How can a small protein grip a surface that mixes greasy side chains with charged ones? On this DUF192 domain-containing protein from Pseudidiomarina, hydrophobic residues on strands lie beside loops carrying both polar and nonpolar groups. Covering the nonpolar ones releases water, but burying a charge is costly unless it finds a partner.

The binder is a nanobody (VHH), and each chain is numbered sequentially, not by an antibody scheme. All structures and binding outcomes here are computed, not measured.

Target: MFRTKHTLASVLLLACGYLAPLHVQAQTDCTTDADNQCSYQTTQLCIADVPGATPMQVEIADTFGKRARGLMHRDGLPTHQGMWFLYDSERPGYSGFWMYNTRIPLDIAYLDEDLRVVKTFTMQPCTSVNPRNCPSYKPGANYWSALEMSAGYFDQYGITSGTQLQLCD

Starting nanobody: QVQLQESGGGLVQPGGSLRLSCAASGFTFRHFSMYWVRQAPEKGLEWVSTINRLNVGTYYKDSVKGRFTVSRDNAKNTLYLQMNSLKPEDAAQYYCARAEVDSLGITYRGQGTQVTVSS

Each mutant is made from and compared with the parent, the best design so far. Mutations are always in the binder.

Q: May I ask whether p.Glu100Gln loosens the binder's predicted hold on the target?

A: No, the predicted hold is about the same, and the parent stays. Neither glutamate nor glutamine makes a lasting target contact at this CDR3 position, so the charge seems dispensable. The binder shifts, and its Val101 leaves target Ser89.

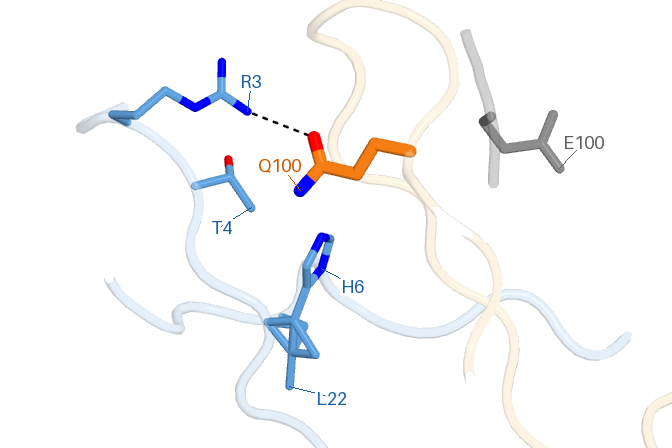
The site of p.Glu100Gln, with the old side chain gray, the new one orange, and target Arg3, Thr4, His6 and Leu22 blue. In every panel, a dashed line is a polar contact in that particular model; the text follows the consensus of the predictions, so the two can differ.

Q: My budget covers only mutants predicted to bind better. Does p.Glu100Val qualify?

A: It doesn't; predicted binding is flat. Valine also finds no steady partner. In a shifted pose, binder Ile106 and Tyr108 gain contact with target Leu19 and Gly17, while binder Val101 loses target Ser89, to no net benefit.

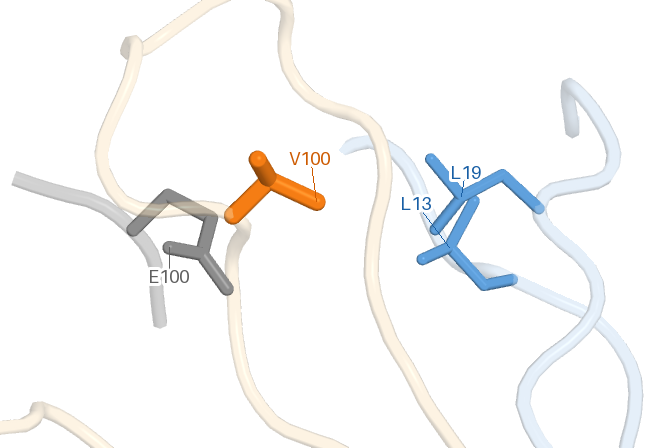
Mutation p.Glu100Val, with target Leu13 and Leu19.

Q: Is p.Arg53Gly favourable or unfavourable for predicted binding?

A: Unfavourable. In CDR2, Arg53 hydrogen-bonds to the backbone of target Tyr87 and Trp144 and lies against Trp144. Glycine has no side chain to do this, and the mutant cannot be placed reliably on the target, suggesting that arginine is an anchor.

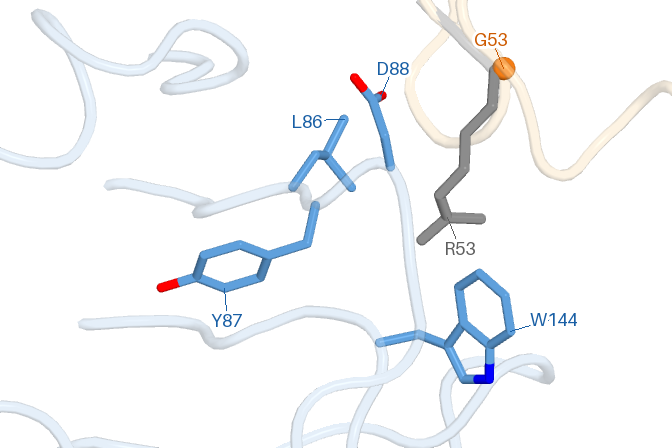
Mutation p.Arg53Gly, laid onto the parent's pose, with target Tyr87 and Trp144.

Q: What would you anticipate for binding from p.Asn52Gly?

A: A predicted decline. Asn52 in CDR2 hydrogen-bonds to target Asp62, whereas the mutant's position on the target is uncertain. Losing the amide probably deprives that carboxylate of a partner, and glycine may also slacken the loop.

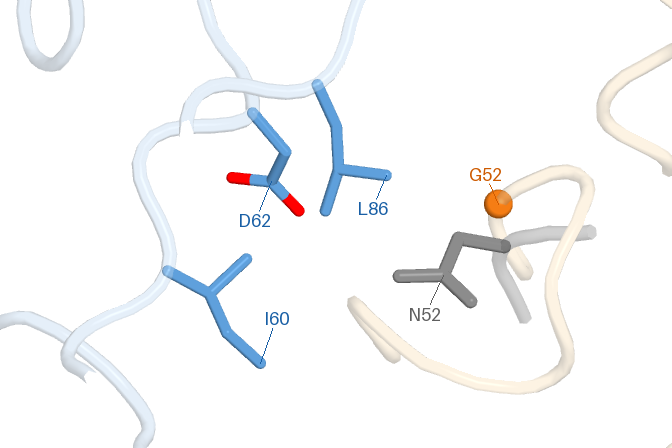
Mutation p.Asn52Gly, with target Ile60, Asp62 and Leu86.

Q: Is p.Gly57Tyr a predicted improvement or a regression from the parent?

A: A regression. Gly57 in CDR2 only grazes target Gln41 and Asp62, and with tyrosine no convincing complex emerges. The ring may lack room, or the loop may need a backbone shape that glycine adopts easily.

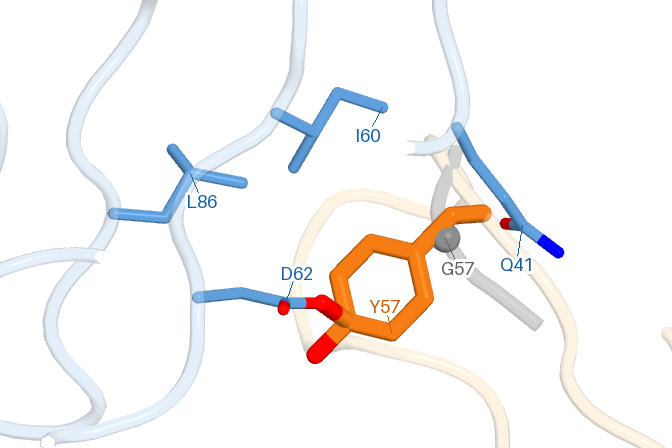
Mutation p.Gly57Tyr, with target Gln41, Ile60, Asp62 and Leu86.

Q: Do p.Arg53Thr and p.Asp102Ile together make a better binder?

A: No, they are predicted to make a worse one, with no dependable pose. Threonine is probably too short to reach target Tyr87 and Trp144 as Arg53 does, and isoleucine cannot reproduce the salt bridge from CDR3 Asp102 to target Arg91. Either loss, or both, could be responsible.

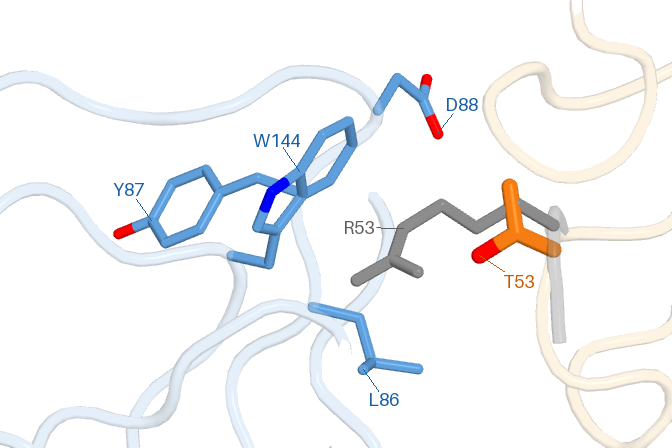
Mutation p.Arg53Thr, laid onto the parent's pose, with target Tyr87 and Trp144.

Q: If you don't mind my asking, does p.Leu104Val reduce the predicted hold?

A: No, it is essentially unaffected, and the parent stays. This CDR3 residue trades packing against target Lys5 for target Pro21. As the binder moves, its Trp47 gains target His23 and loses target Ala26, exchanges that appear to balance.

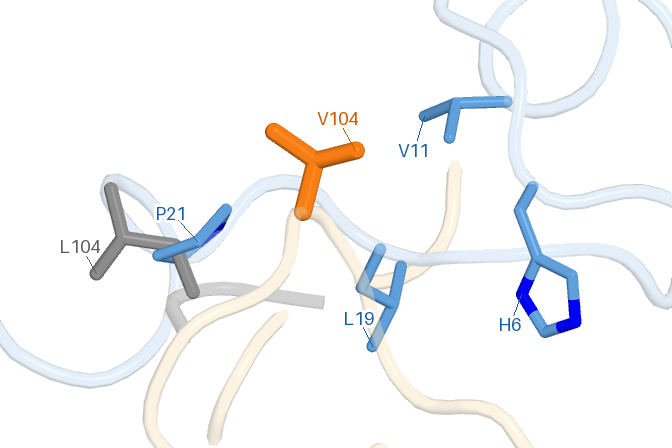
Mutation p.Leu104Val, with the parent laid onto the new pose, beside target Leu19 and Pro21.

Q: I can only afford predicted improvements. Does p.Ser33Asn with p.Thr58Tyr qualify?

A: It qualifies; predicted binding rises greatly, and both mutations enter the parent. In CDR1, Ser33's hydrogen bond to target Asp88 gives way to a glancing contact from asparagine. In CDR2, Tyr58 keeps threonine's backbone hydrogen bond to target Gln41. The pose changes, bringing binder Val56 against target Thr43. These contacts do not readily explain so large a gain, and neither mutation can be credited alone.

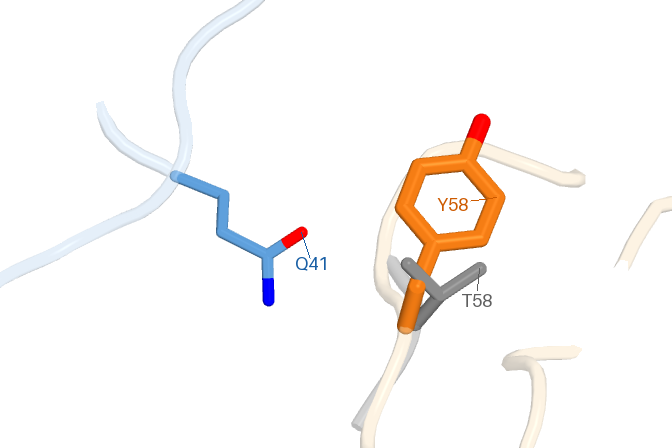
Mutation p.Thr58Tyr, with target Gln41.

Q: Would you call p.Val101Pro favourable or unfavourable for modelled binding?

A: Strongly favourable, and it is carried forward. The parent's Val101 in CDR3 merely brushes target Asp88 and Ser89, while proline rests against both. In the adjusted pose, the backbone of binder Asp102 hydrogen-bonds to target Asp88, although this brings like charges close. Proline restricts backbone motion and may hold the loop in a suitable shape.

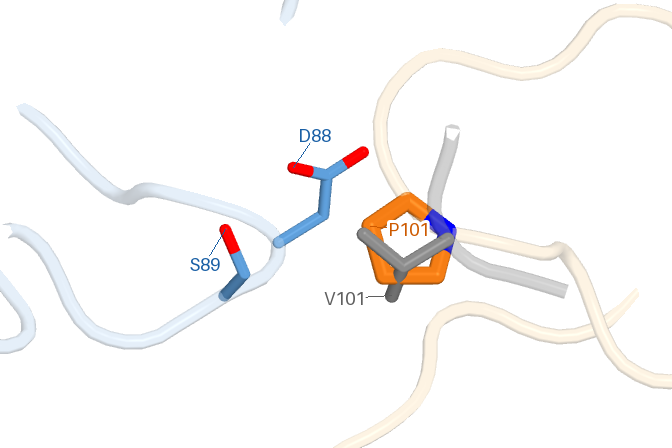
Mutation p.Val101Pro, with target Asp88 and Ser89.

Q: If you try p.Tyr58Arg, what do you expect for binding?

A: A predicted decline, so tyrosine stays. The backbone hydrogen bond to target Gln41 survives, and the shifted binder even adds contact between its Trp47 and target Gln25. The contacts leave the preference for tyrosine over arginine unexplained.

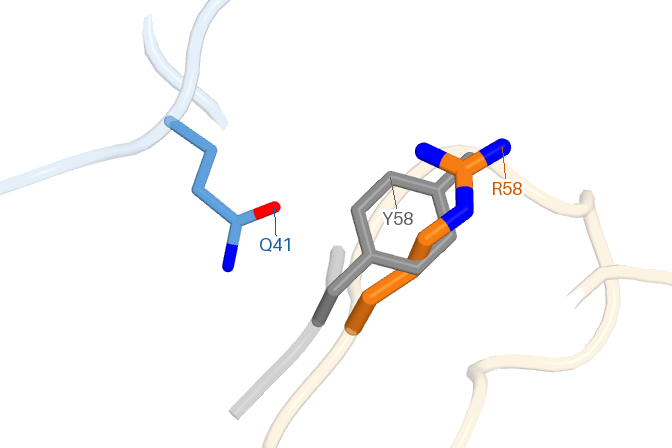
Mutation p.Tyr58Arg, with target Gln41.

Q: In predicted binding, is p.Arg30Val with p.Tyr59Asn an improvement or a regression?

A: A regression. Valine in CDR1 gives up Arg30's salt bridge to target Glu113. In CDR2, Tyr59 hydrogen-bonds to target Asp62 and Lys66 and presses against Asp62 and Thr63, whereas asparagine only skims target Thr28. The binder shifts: its Tyr58 gains packing with target Gln41, its Tyr60 loses a backbone hydrogen bond to target Gln27, and its Pro101 leaves target Ser89. Both mutations remove polar pairings, so their costs cannot be separated.

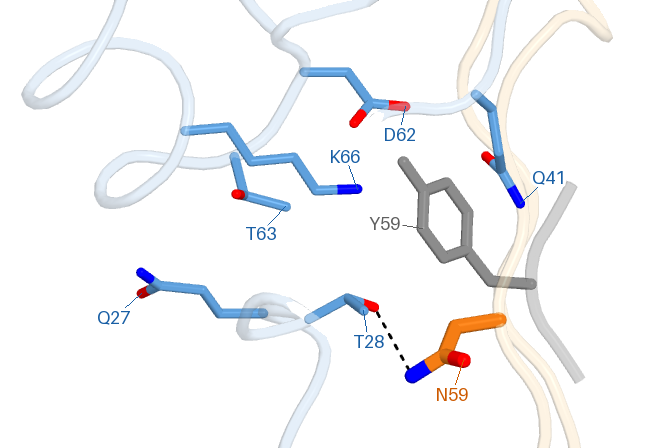
Mutation p.Tyr59Asn, with target Thr28, Asp62, Thr63 and Lys66.

Q: Does p.Asp102Trp make this a better binder?

A: No, a far worse one by prediction. Asp102's backbone hydrogen bond to target Asp88 disappears, and tryptophan scarcely reaches target Ser89. Binder Tyr35 also slides from target Val24 to Leu22. Removing a negative charge near Asp88 might seem helpful, but the bulky ring apparently fits this polar loop poorly.

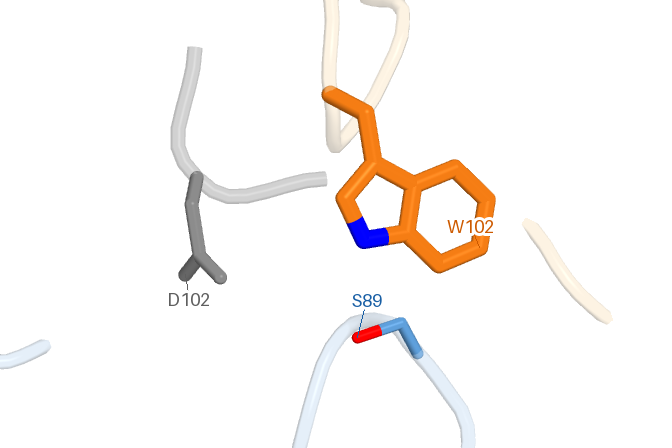
Mutation p.Asp102Trp, with the parent laid onto the new pose, beside target Ser89.

Q: May I ask whether p.Gly105Glu weakens the predicted hold?

A: No, the predicted hold becomes firmer, and this mutant becomes the parent. Gly105 in CDR3 has no stable contact, while glutamate lies against target Pro21. Binder Leu104 now packs against target Val24 and forms a backbone-to-backbone hydrogen bond with it, and binder Trp47 also bonds to Val24's backbone. Binder Pro101 loses target Ser89. Since glutamate forms no salt bridge, the benefit probably comes from a closer fit along this target loop.

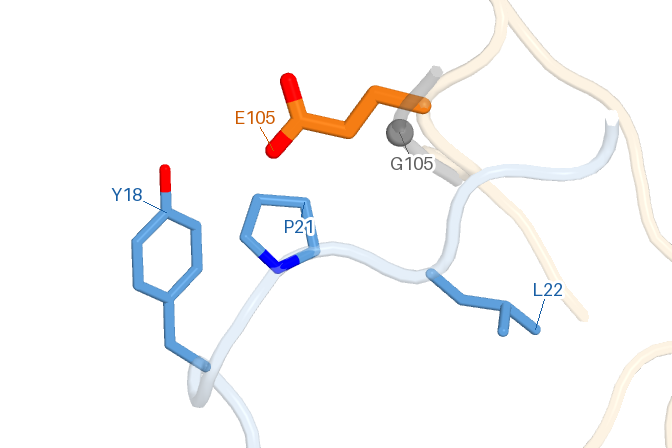
Mutation p.Gly105Glu, with target Tyr18, Pro21 and Leu22.

Q: With funds only for predicted gains, does p.Asn52Tyr qualify?

A: It doesn't; predicted binding falls sharply. Tyrosine contacts target Asp62, Leu86 and Tyr87 and bonds to Tyr87's backbone, but lacks asparagine's hydrogen bond to Asp62. In the displaced pose, binder Asn33 bonds to target Asp88, and binder Tyr59 trades target Thr63 for Gln27. Binder Trp47 loses its bond to target Val24, and binder Asp102 its salt bridge to target Arg91. As with glycine, the missing Asp62 bond is a likely cause, perhaps compounded here by bulk.

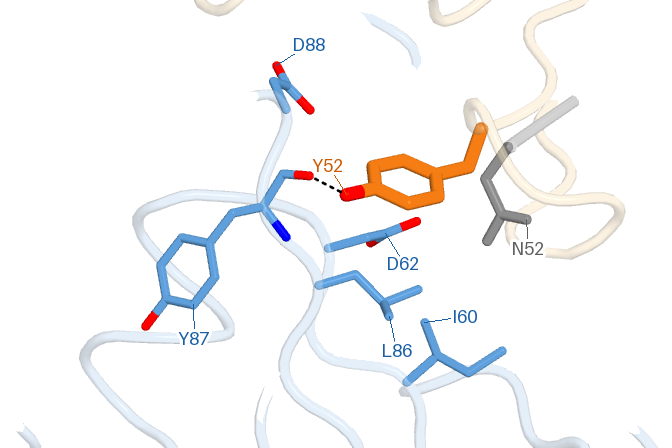
Mutation p.Asn52Tyr, with target Asp62, Leu86 and Tyr87.

Q: Is p.Tyr35Met favourable or unfavourable for computed binding?

A: Neither; it looks neutral, and the parent stays. Tyr35 in CDR1 rests on target Val24, while methionine has no steady partner. Binder Val37, Trp47 and Asp102 lose interactions with target Leu22, Val24 and Ser89, respectively. New packing may compensate, with binder Tyr59 meeting target Gln27 and binder Pro101 meeting target Asp88 and Ser89.

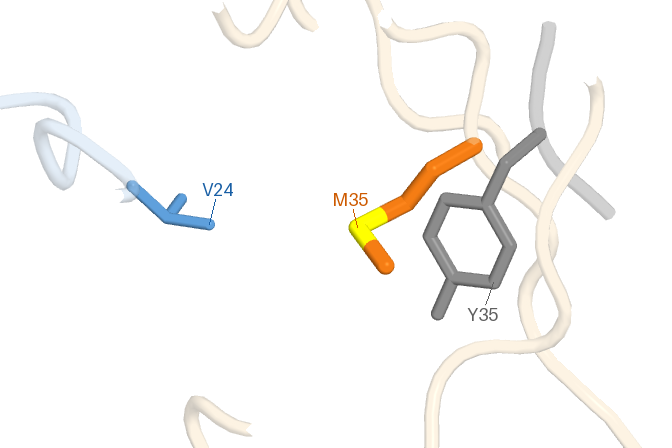
Mutation p.Tyr35Met, with target Val24.

The best design overall carries p.Ser33Asn, p.Thr58Tyr, p.Val101Pro and p.Gly105Glu. It is predicted to bind far better than the start, with a confidently modelled interface.

Final nanobody: QVQLQESGGGLVQPGGSLRLSCAASGFTFRHFNMYWVRQAPEKGLEWVSTINRLNVGYYYKDSVKGRFTVSRDNAKNTLYLQMNSLKPEDAAQYYCARAEPDSLEITYRGQGTQVTVSS

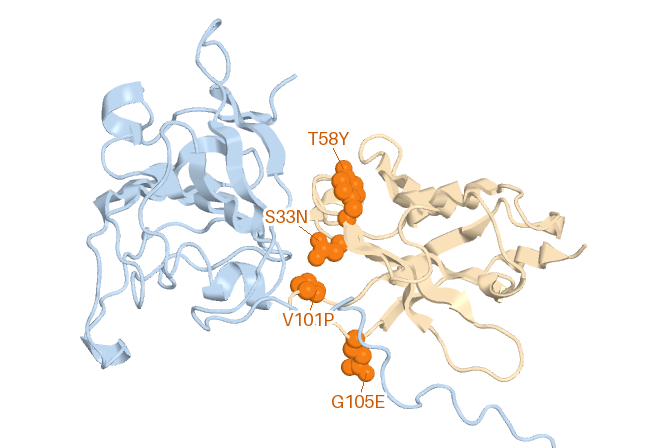
The final complex, with the target pale blue, the binder pale orange and side chains that differ from the start as orange spheres.

The predictions favour a CDR2 that satisfies the target's polar groups: a compact amide at 52 for target Asp62, arginine at 53 for the backbone of target Tyr87 and Trp144, and probably tyrosine at 59 for target Asp62 and Lys66. Binder Arg30 and Asp102 supply opposite charges to target Glu113 and Arg91. Hydrophobic positions, untested by mutation, fill out the interface: binder Leu54 and Val56 cover target Trp84, Leu86, Ile60 and Leu167, while binder Val37, Leu45, Trp47 and Ile106 meet the target loop around Leu22 and Val24.

They also favour Pro101 and Glu105 in the binder's CDR3, and its Asn33 and Tyr58 as a pair. Binder positions 35, 100 and 104 tolerate the substitutions tried. The predictions argue against glycine at 52 or 53, arginine at 58, and large aromatic rings at 52, 57 or 102, even where a ring adds contacts.